Side-chain replacements in a minibinder against a UspA-like universal stress protein

The site on this target, a UspA-like universal stress protein from Oxalobacteraceae, posed a mixed chemical problem. It presented a strand edge with backbone groups available for hydrogen bonding, flanked by aromatic, aliphatic and charged side chains. A binder had to cover the nonpolar surface without leaving buried polar groups unpaired. All structures and binding effects here were predicted, and none of the binders was made or assayed.

Target sequence: MLKTILLATDGSDLSKKAVTAAIDFAASYGSKIVGLSVAEVFPELFLDYDLRAIEEDMQKRAVSDANFVEECAKKAGVACEVHTVTGVHPYQEIIKAANDFHCDAIFMASHGKKGIDKILLGSETQKVLAHSTIPVLVYR

Starting binder, 89 residues: SSEKYKRKVYPIDGNIVEIIKRDDGPYAIIYVKHPKNENIDIAVNVKPPKKLEKVLGLADGDDRPDGKPSKKIKKLVKKIEKAVDDFEQ

Predicted starting complex, target first:
Amino acid sequence: MLKTILLATDGSDLSKKAVTAAIDFAASYGSKIVGLSVAEVFPELFLDYDLRAIEEDMQKRAVSDANFVEECAKKAGVACEVHTVTGVHPYQEIIKAANDFHCDAIFMASHGKKGIDKILLGSETQKVLAHSTIPVLVYR
Amino acid sequence: SSEKYKRKVYPIDGNIVEIIKRDDGPYAIIYVKHPKNENIDIAVNVKPPKKLEKVLGLADGDDRPDGKPSKKIKKLVKKIEKAVDDFEQ
């Protein structure tokens, strides 16, 4: 039985649908959700710009994305905790969180905000798959 | 399309296994439908982890009390591993 599922979300339209699907999945099997949103940081931009306003906006979006997971889980009666983290490479933070919270699976959308066709996985999802030691449940 | 990739589809025991390679390595994608949501698939690395058997068992309706995967699921995982080997040939 899956006890704990890491739910990674970036707030894209597909990711929001994946949140709903993941919570319904967790409700059906009695799983706990650990929601993760990564505030992505771009080191190349740090060299050229004052990034404080950009960084604050990205953190606000990550908090909003995590709150959406928490709200959905609360409505469904699913045990949930949510986290936001800052990282240059979202897939690394996803793998780290899955390990840190002893998750049994990772749940994520097939692609993020940059959207590609439904058949091919997005770059972050591919990187998670390449580095994950646990199954990845992919919402399409 | 604009991307170069190698893709091969293996129907295994009523599941669709897609193996996709971009640049550096293969992936195995196992399509298992959630009973209430057909948009959920299981995707795994070429070396399926131990918990894949549990996820496949749940999707197949296997509620074994001891939590051990059925012989059916164990055989499915082995067939998937063989398909990965074939893809790499």

In the starting model, the binder's fourth strand paired with the target's edge, with backbone hydrogen bonds running from binder N39, D41 and A43 to target R140, V138 and V136. Each variant carried replacements in the binder and was built from, and compared with, the running best, initially this design.

The variant combining Y31→G in the third strand with I40→W in the fourth was predicted to weaken binding. Binder Y31 had rested against target R140, and I40 against target F107. No reliable complex emerged, so crowding by tryptophan and loosening of the sheet by glycine remained conjectures.

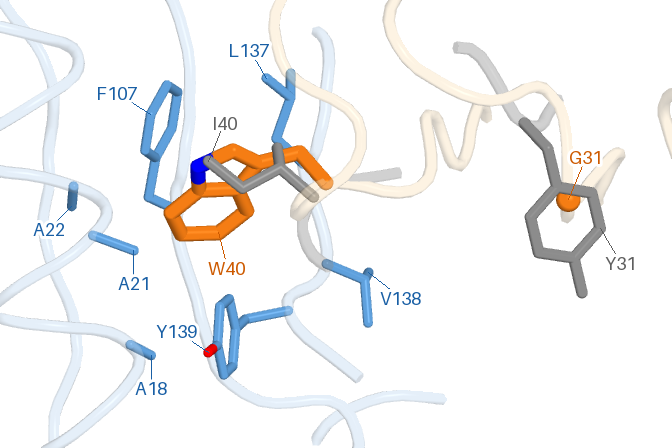
I40→W and Y31→G near target F107, L137 and Y139, with old side chains gray, new ones orange and target residues blue. These views use one predicted model apiece and draw its polar contacts as dashes; the text counts only contacts that most of the models share.

Y27→D and H34→I in loops, together with I40→L, scored above the start and became the running best. Where isoleucine had met target F107, binder L40 reached target F25, F107, L137 and Y139. Binder D27 gave up the tyrosine's contacts with target Q126 and A130, and I34 only grazed target F25, on which histidine had rested. Fuller coverage of the hydrophobic patch plausibly outweighed these losses, although no replacement was isolated.

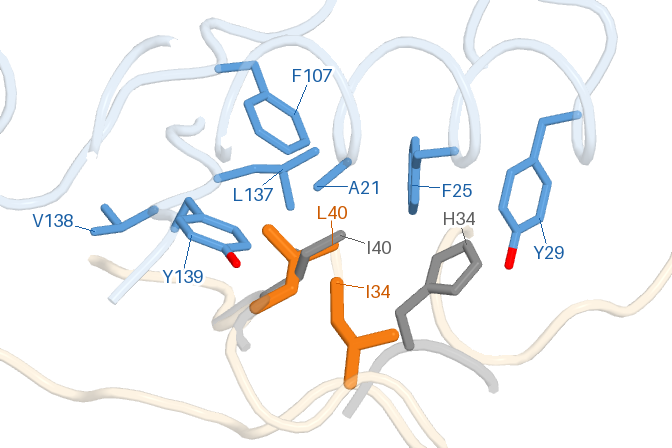
I40→L and H34→I beside target F25, F107, L137 and Y139.

N45→I in the fourth strand and K54→I in the first helix were computed to be highly unfavorable. The original residues had only brushed the target, N45 at target L129 and A130 and K54 at target P135. The variant could not be placed reliably, and such light contacts did not explain the loss.

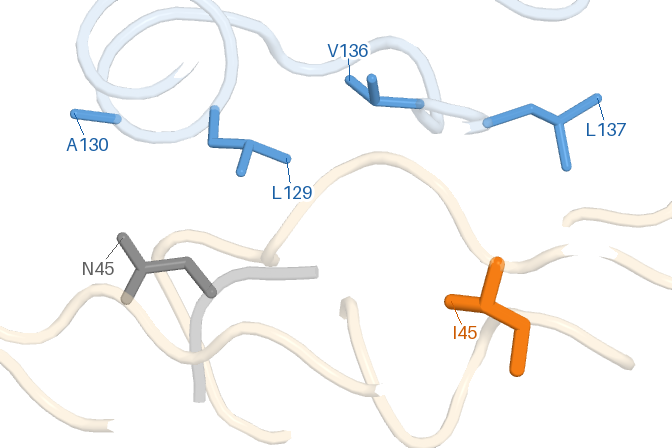
N45→I, overlaid on the earlier pose, near target L129 and A130.

With L40→G and the loop replacement R64→K, the binder scored far below the running best and had no well-defined position on the target. Binder R64 had made no lasting contact. The likelier cause was glycine, which had no side chain to cover the patch around target F107.

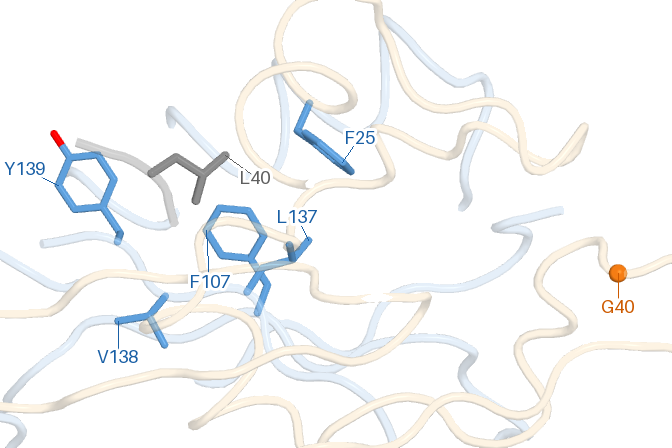
L40→G, overlaid on the earlier pose, facing target F25, F107 and Y139.

Y5→R in the first strand, with K51→S and A59→D in the first helix, was predicted to destabilize the complex severely. Binder Y5 had covered target I119 and L120, K51 had engaged target T133 and the S132 backbone, and A59 had skimmed target Y29. No dependable arrangement was found, but charges beside nonpolar surfaces and the short reach of serine could each have contributed.

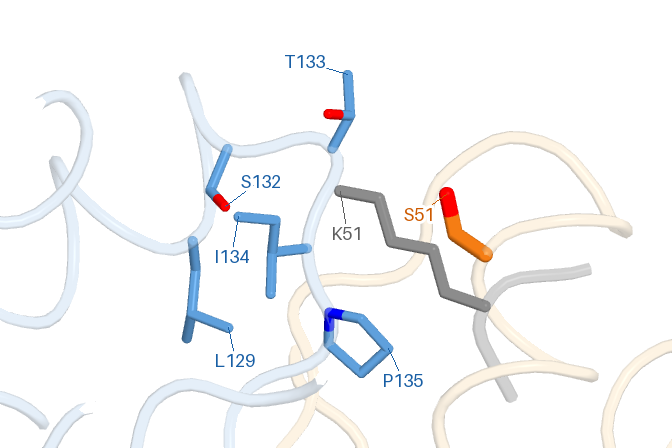
K51→S, overlaid on the earlier pose, near target S132 and T133.

A large predicted weakening of binding followed N39→M and D41→V, at the entry to the fourth strand. Besides pairing through their backbones, binder N39 had made a further hydrogen bond to the target R140 backbone, and binder D41 a salt bridge with that arginine. Nonpolar side chains could supply neither, which may explain why no clear binding mode appeared.

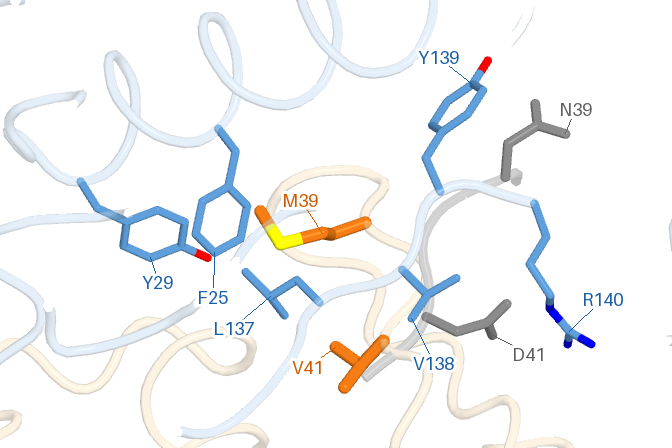
N39→M and D41→V, overlaid on the earlier pose, along target V138, Y139 and R140.

I20→F in the second strand and P65→Y in a loop scored below the running best. Phenylalanine kept the isoleucine's contact with target I119, and tyrosine just reached target M1. However, binder Y5 lost target I119 and binder R22 lost target L120, suggesting that the larger ring at position 20 displaced its neighbors.

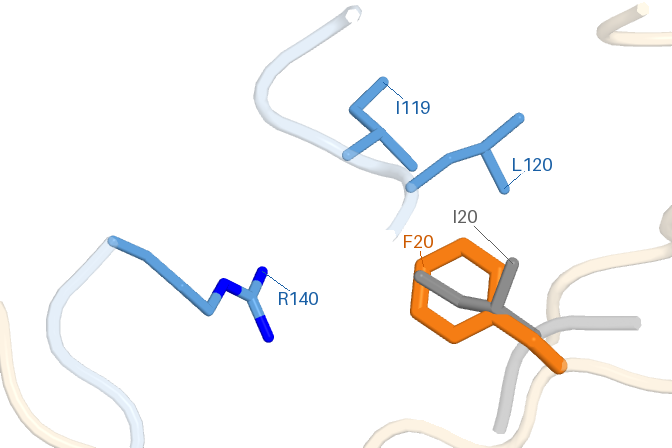
I20→F beside target I119 and L120.

The pair I34→L and K51→L was computed to be roughly neutral and was not retained. Binder position 34 stayed at the fringe of target F25 and L137. Binder L51 exchanged the lysine's contacts with target S132 and T133 for packing against target I134, apparently an even trade.

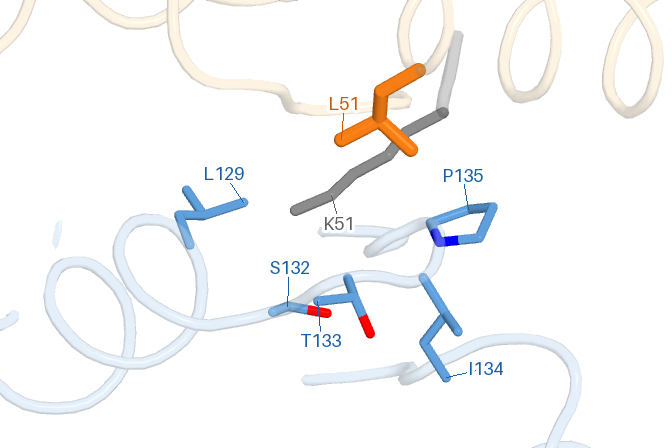
K51→L beside target S132, T133 and I134.

Y5→E with K51→R was predicted to weaken binding. Glutamate made no lasting contact where tyrosine had covered target I119 and L120, and binder I20 also left target I119. The new arginine settled against target P135. A carboxylate is a poor partner for aliphatic side chains, so position 5 seemed the more probable source of the loss.

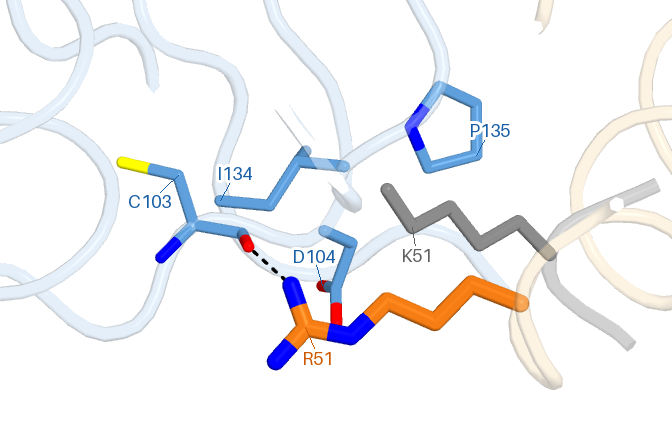
K51→R near target D104, I134 and P135, with the old binder overlaid on the new pose.

Together, N39→W, L40→Y and A43→R were computed to be strongly unfavorable, and no credible complex was obtained. All lay along the paired segment, where binder A43 had fitted against target L129 and V138. Larger side chains there may have held the backbones too far apart to pair.

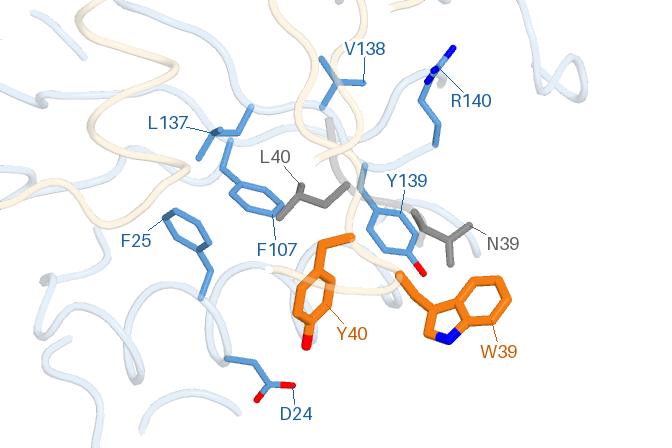
N39→W and L40→Y, overlaid on the earlier pose, near target F25, Y139 and R140.

R22→N in the second strand and P48→Y in a loop were predicted to strengthen binding greatly, and both were carried forward. Binder position 22 switched from packing against target L120 to a hydrogen bond with target Q126, while Y48 met target T133 where proline had made no steady contact. Binder I42 also gained target P135 and V136, and binder K33 no longer sat near the like charge of target R140. The benefit may have reflected better overall seating and could not be assigned to either replacement.

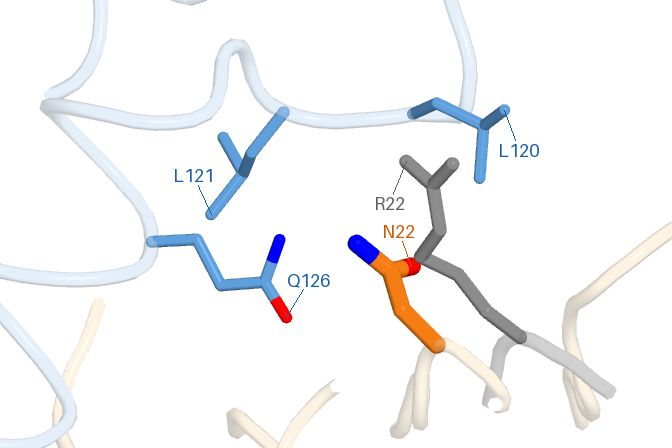
R22→N among target L120, L121 and Q126.

The variant bearing K51→L and K54→H scored far below the new running best. Binder L51 kept target T133 and P135 and added target I134. Histidine stayed on target M1 but lost the lysine's contact with target L2 and its salt bridge to target D104. Since K51→L had been tolerated earlier, losing binder K54 was the more likely cause.

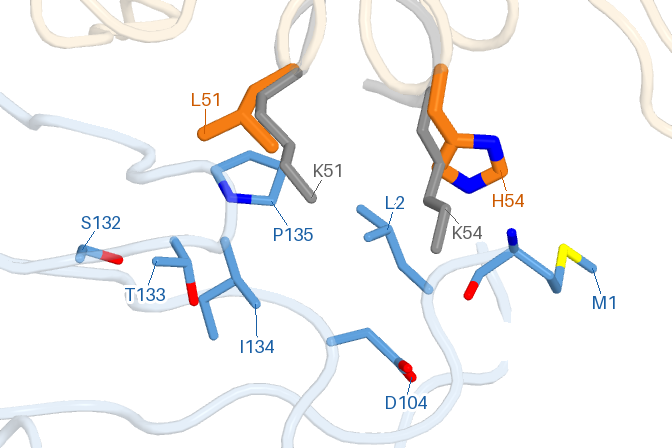
K51→L and K54→H with target M1, L2, D104 and T133.

I20→L and K51→R left predicted binding essentially unchanged, and the running best stood. Leucine withdrew from target I119, whereas arginine replaced the lysine's packing with hydrogen bonds to the side chain and backbone of target T133. The effects may have cancelled, or both may have been small.

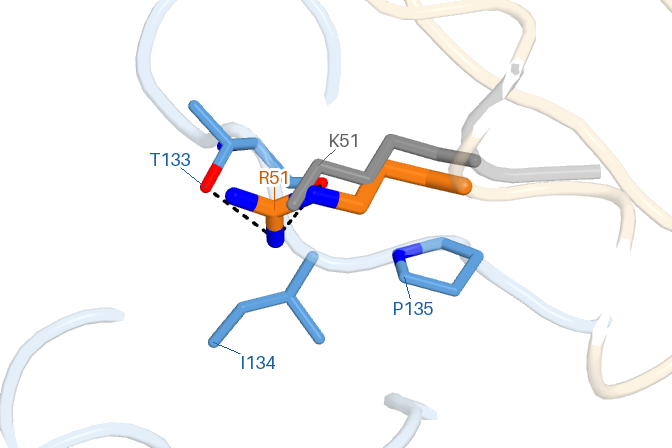
K51→R beside target T133, I134 and P135.

The loop replacements P26→D and Y48→N scored about level with the running best and were not adopted. Binder position 26 remained marginal, shifting from target A130 to Q126. Asparagine lay against target T133 as tyrosine had, which suggested that this contact did not require an aromatic ring.

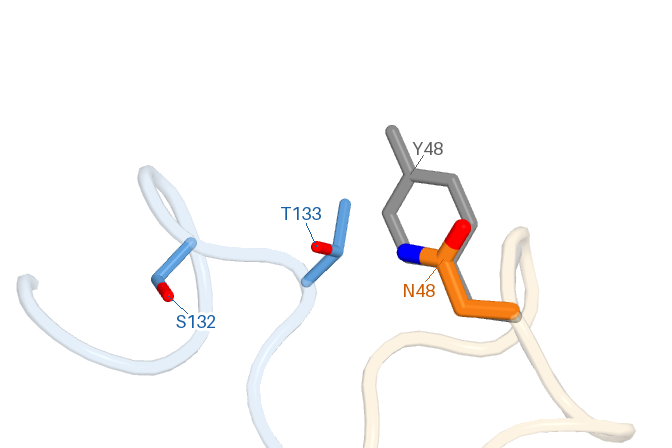
Y48→N next to target S132 and T133.

Introducing N39→I and R64→I was predicted to destabilize the complex markedly. Binder position 64 was clear of the target before and after. Binder I39 still touched target Y139, but the hydrogen bonds to target R140 disappeared, including the one between backbones. This pointed to asparagine as a fastening for the end of the strand pair, consistent with the earlier variants at that position.

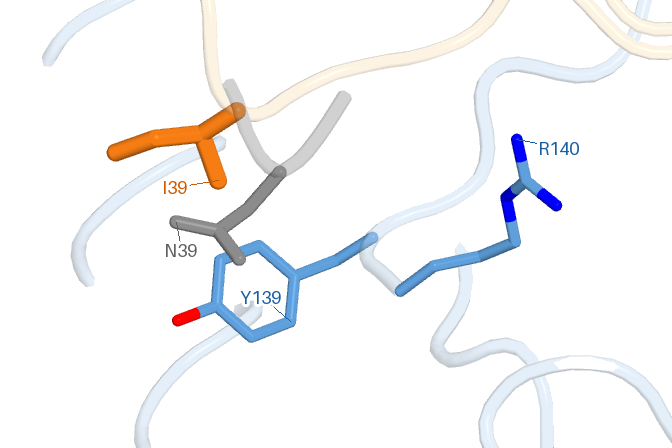
N39→I beside target Y139 and R140.

D27→Y and L40→I, both returns to starting residues, were computed to be very unfavorable. Tyrosine regained target A130, but isoleucine missed target Y139 while keeping the rest of the patch. Elsewhere, binder Y5 came away from target I119 and L120, and binder R7 from target I119. Either the β-branched isoleucine or the restored ring could have shifted the binder.

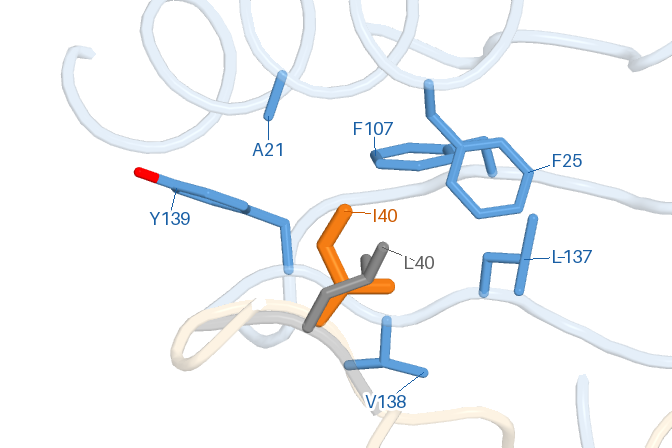
L40→I facing target F25, F107, L137 and Y139.

Binding was predicted to weaken sharply with L40→E and K51→M. Methionine preserved the lysine's packing and added target I134. Glutamate remained against target F107 and Y139 but lost target F25 and L137. The cost of stripping water from a charge in this hydrophobic patch offered the simplest explanation.

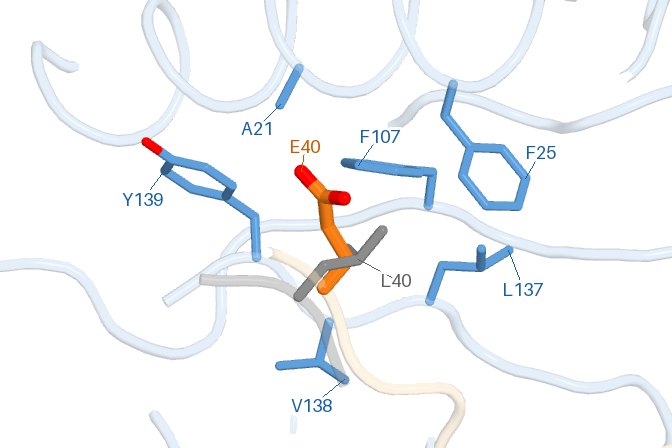
L40→E near target F25, F107, L137 and Y139.

N22→R, with L58→A in the first helix, was predicted to stabilize the complex, and this variant became the running best. Arginine traded the hydrogen bond to target Q126 for packing against target L120 and Q126. Alanine released target M1 but kept target L2 and Y29, and binder K54 now also packed against target D104. The smaller side chain may have let the helix settle, although the replacements were not separated. Asparagine at binder position 22 thus appeared dispensable.

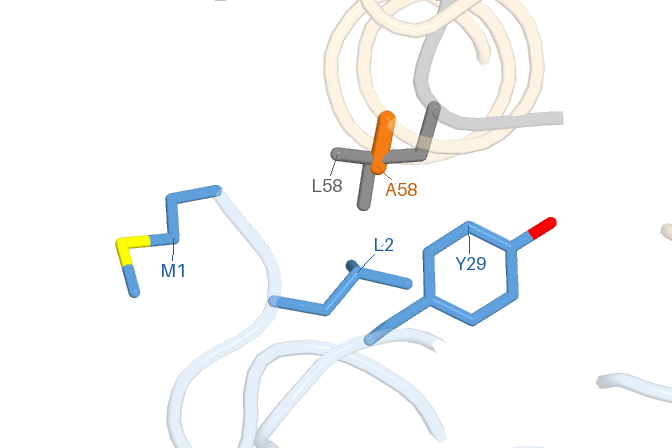
L58→A beside target M1, L2 and Y29.

That variant was the best overall and scored far above the start, from which it differed by Y27→D, H34→I, I40→L, P48→Y and L58→A.

Final binder sequence: SSEKYKRKVYPIDGNIVEIIKRDDGPDAIIYVKIPKNENLDIAVNVKYPKKLEKVLGAADGDDRPDGKPSKKIKKLVKKIEKAVDDFEQ

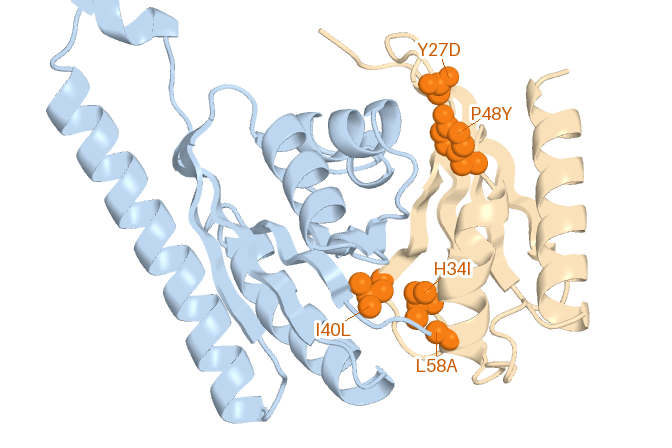
The final complex, with the target pale blue, the binder pale orange and side chains that differ from the start as orange spheres.

Overall, the predictions favored a binder that paired with the target's strand edge and covered the nonpolar surfaces beside it. At the center they favored binder N39 for hydrogen bonding to target R140, binder D41 for the salt bridge to that residue, binder L40 for the patch around target F107, and a hydrophobic I42 and small A43 along the binder's strand. On the flanks they favored an aromatic binder Y5 over target I119 and L120 and a positive binder K54 opposite target D104. Binder positions 22, 48 and 51 appeared more permissive, and alanine sufficed at 58.

Because replacements always came in groups, these preferences remained inferences. Within that limit, the predictions favored avoiding glycine, negative charge, aromatic bulk or β-branching at binder position 40, nonpolar side chains at 39 and 41, a long side chain at 43, charge at 5, and loss of the lysine at 54.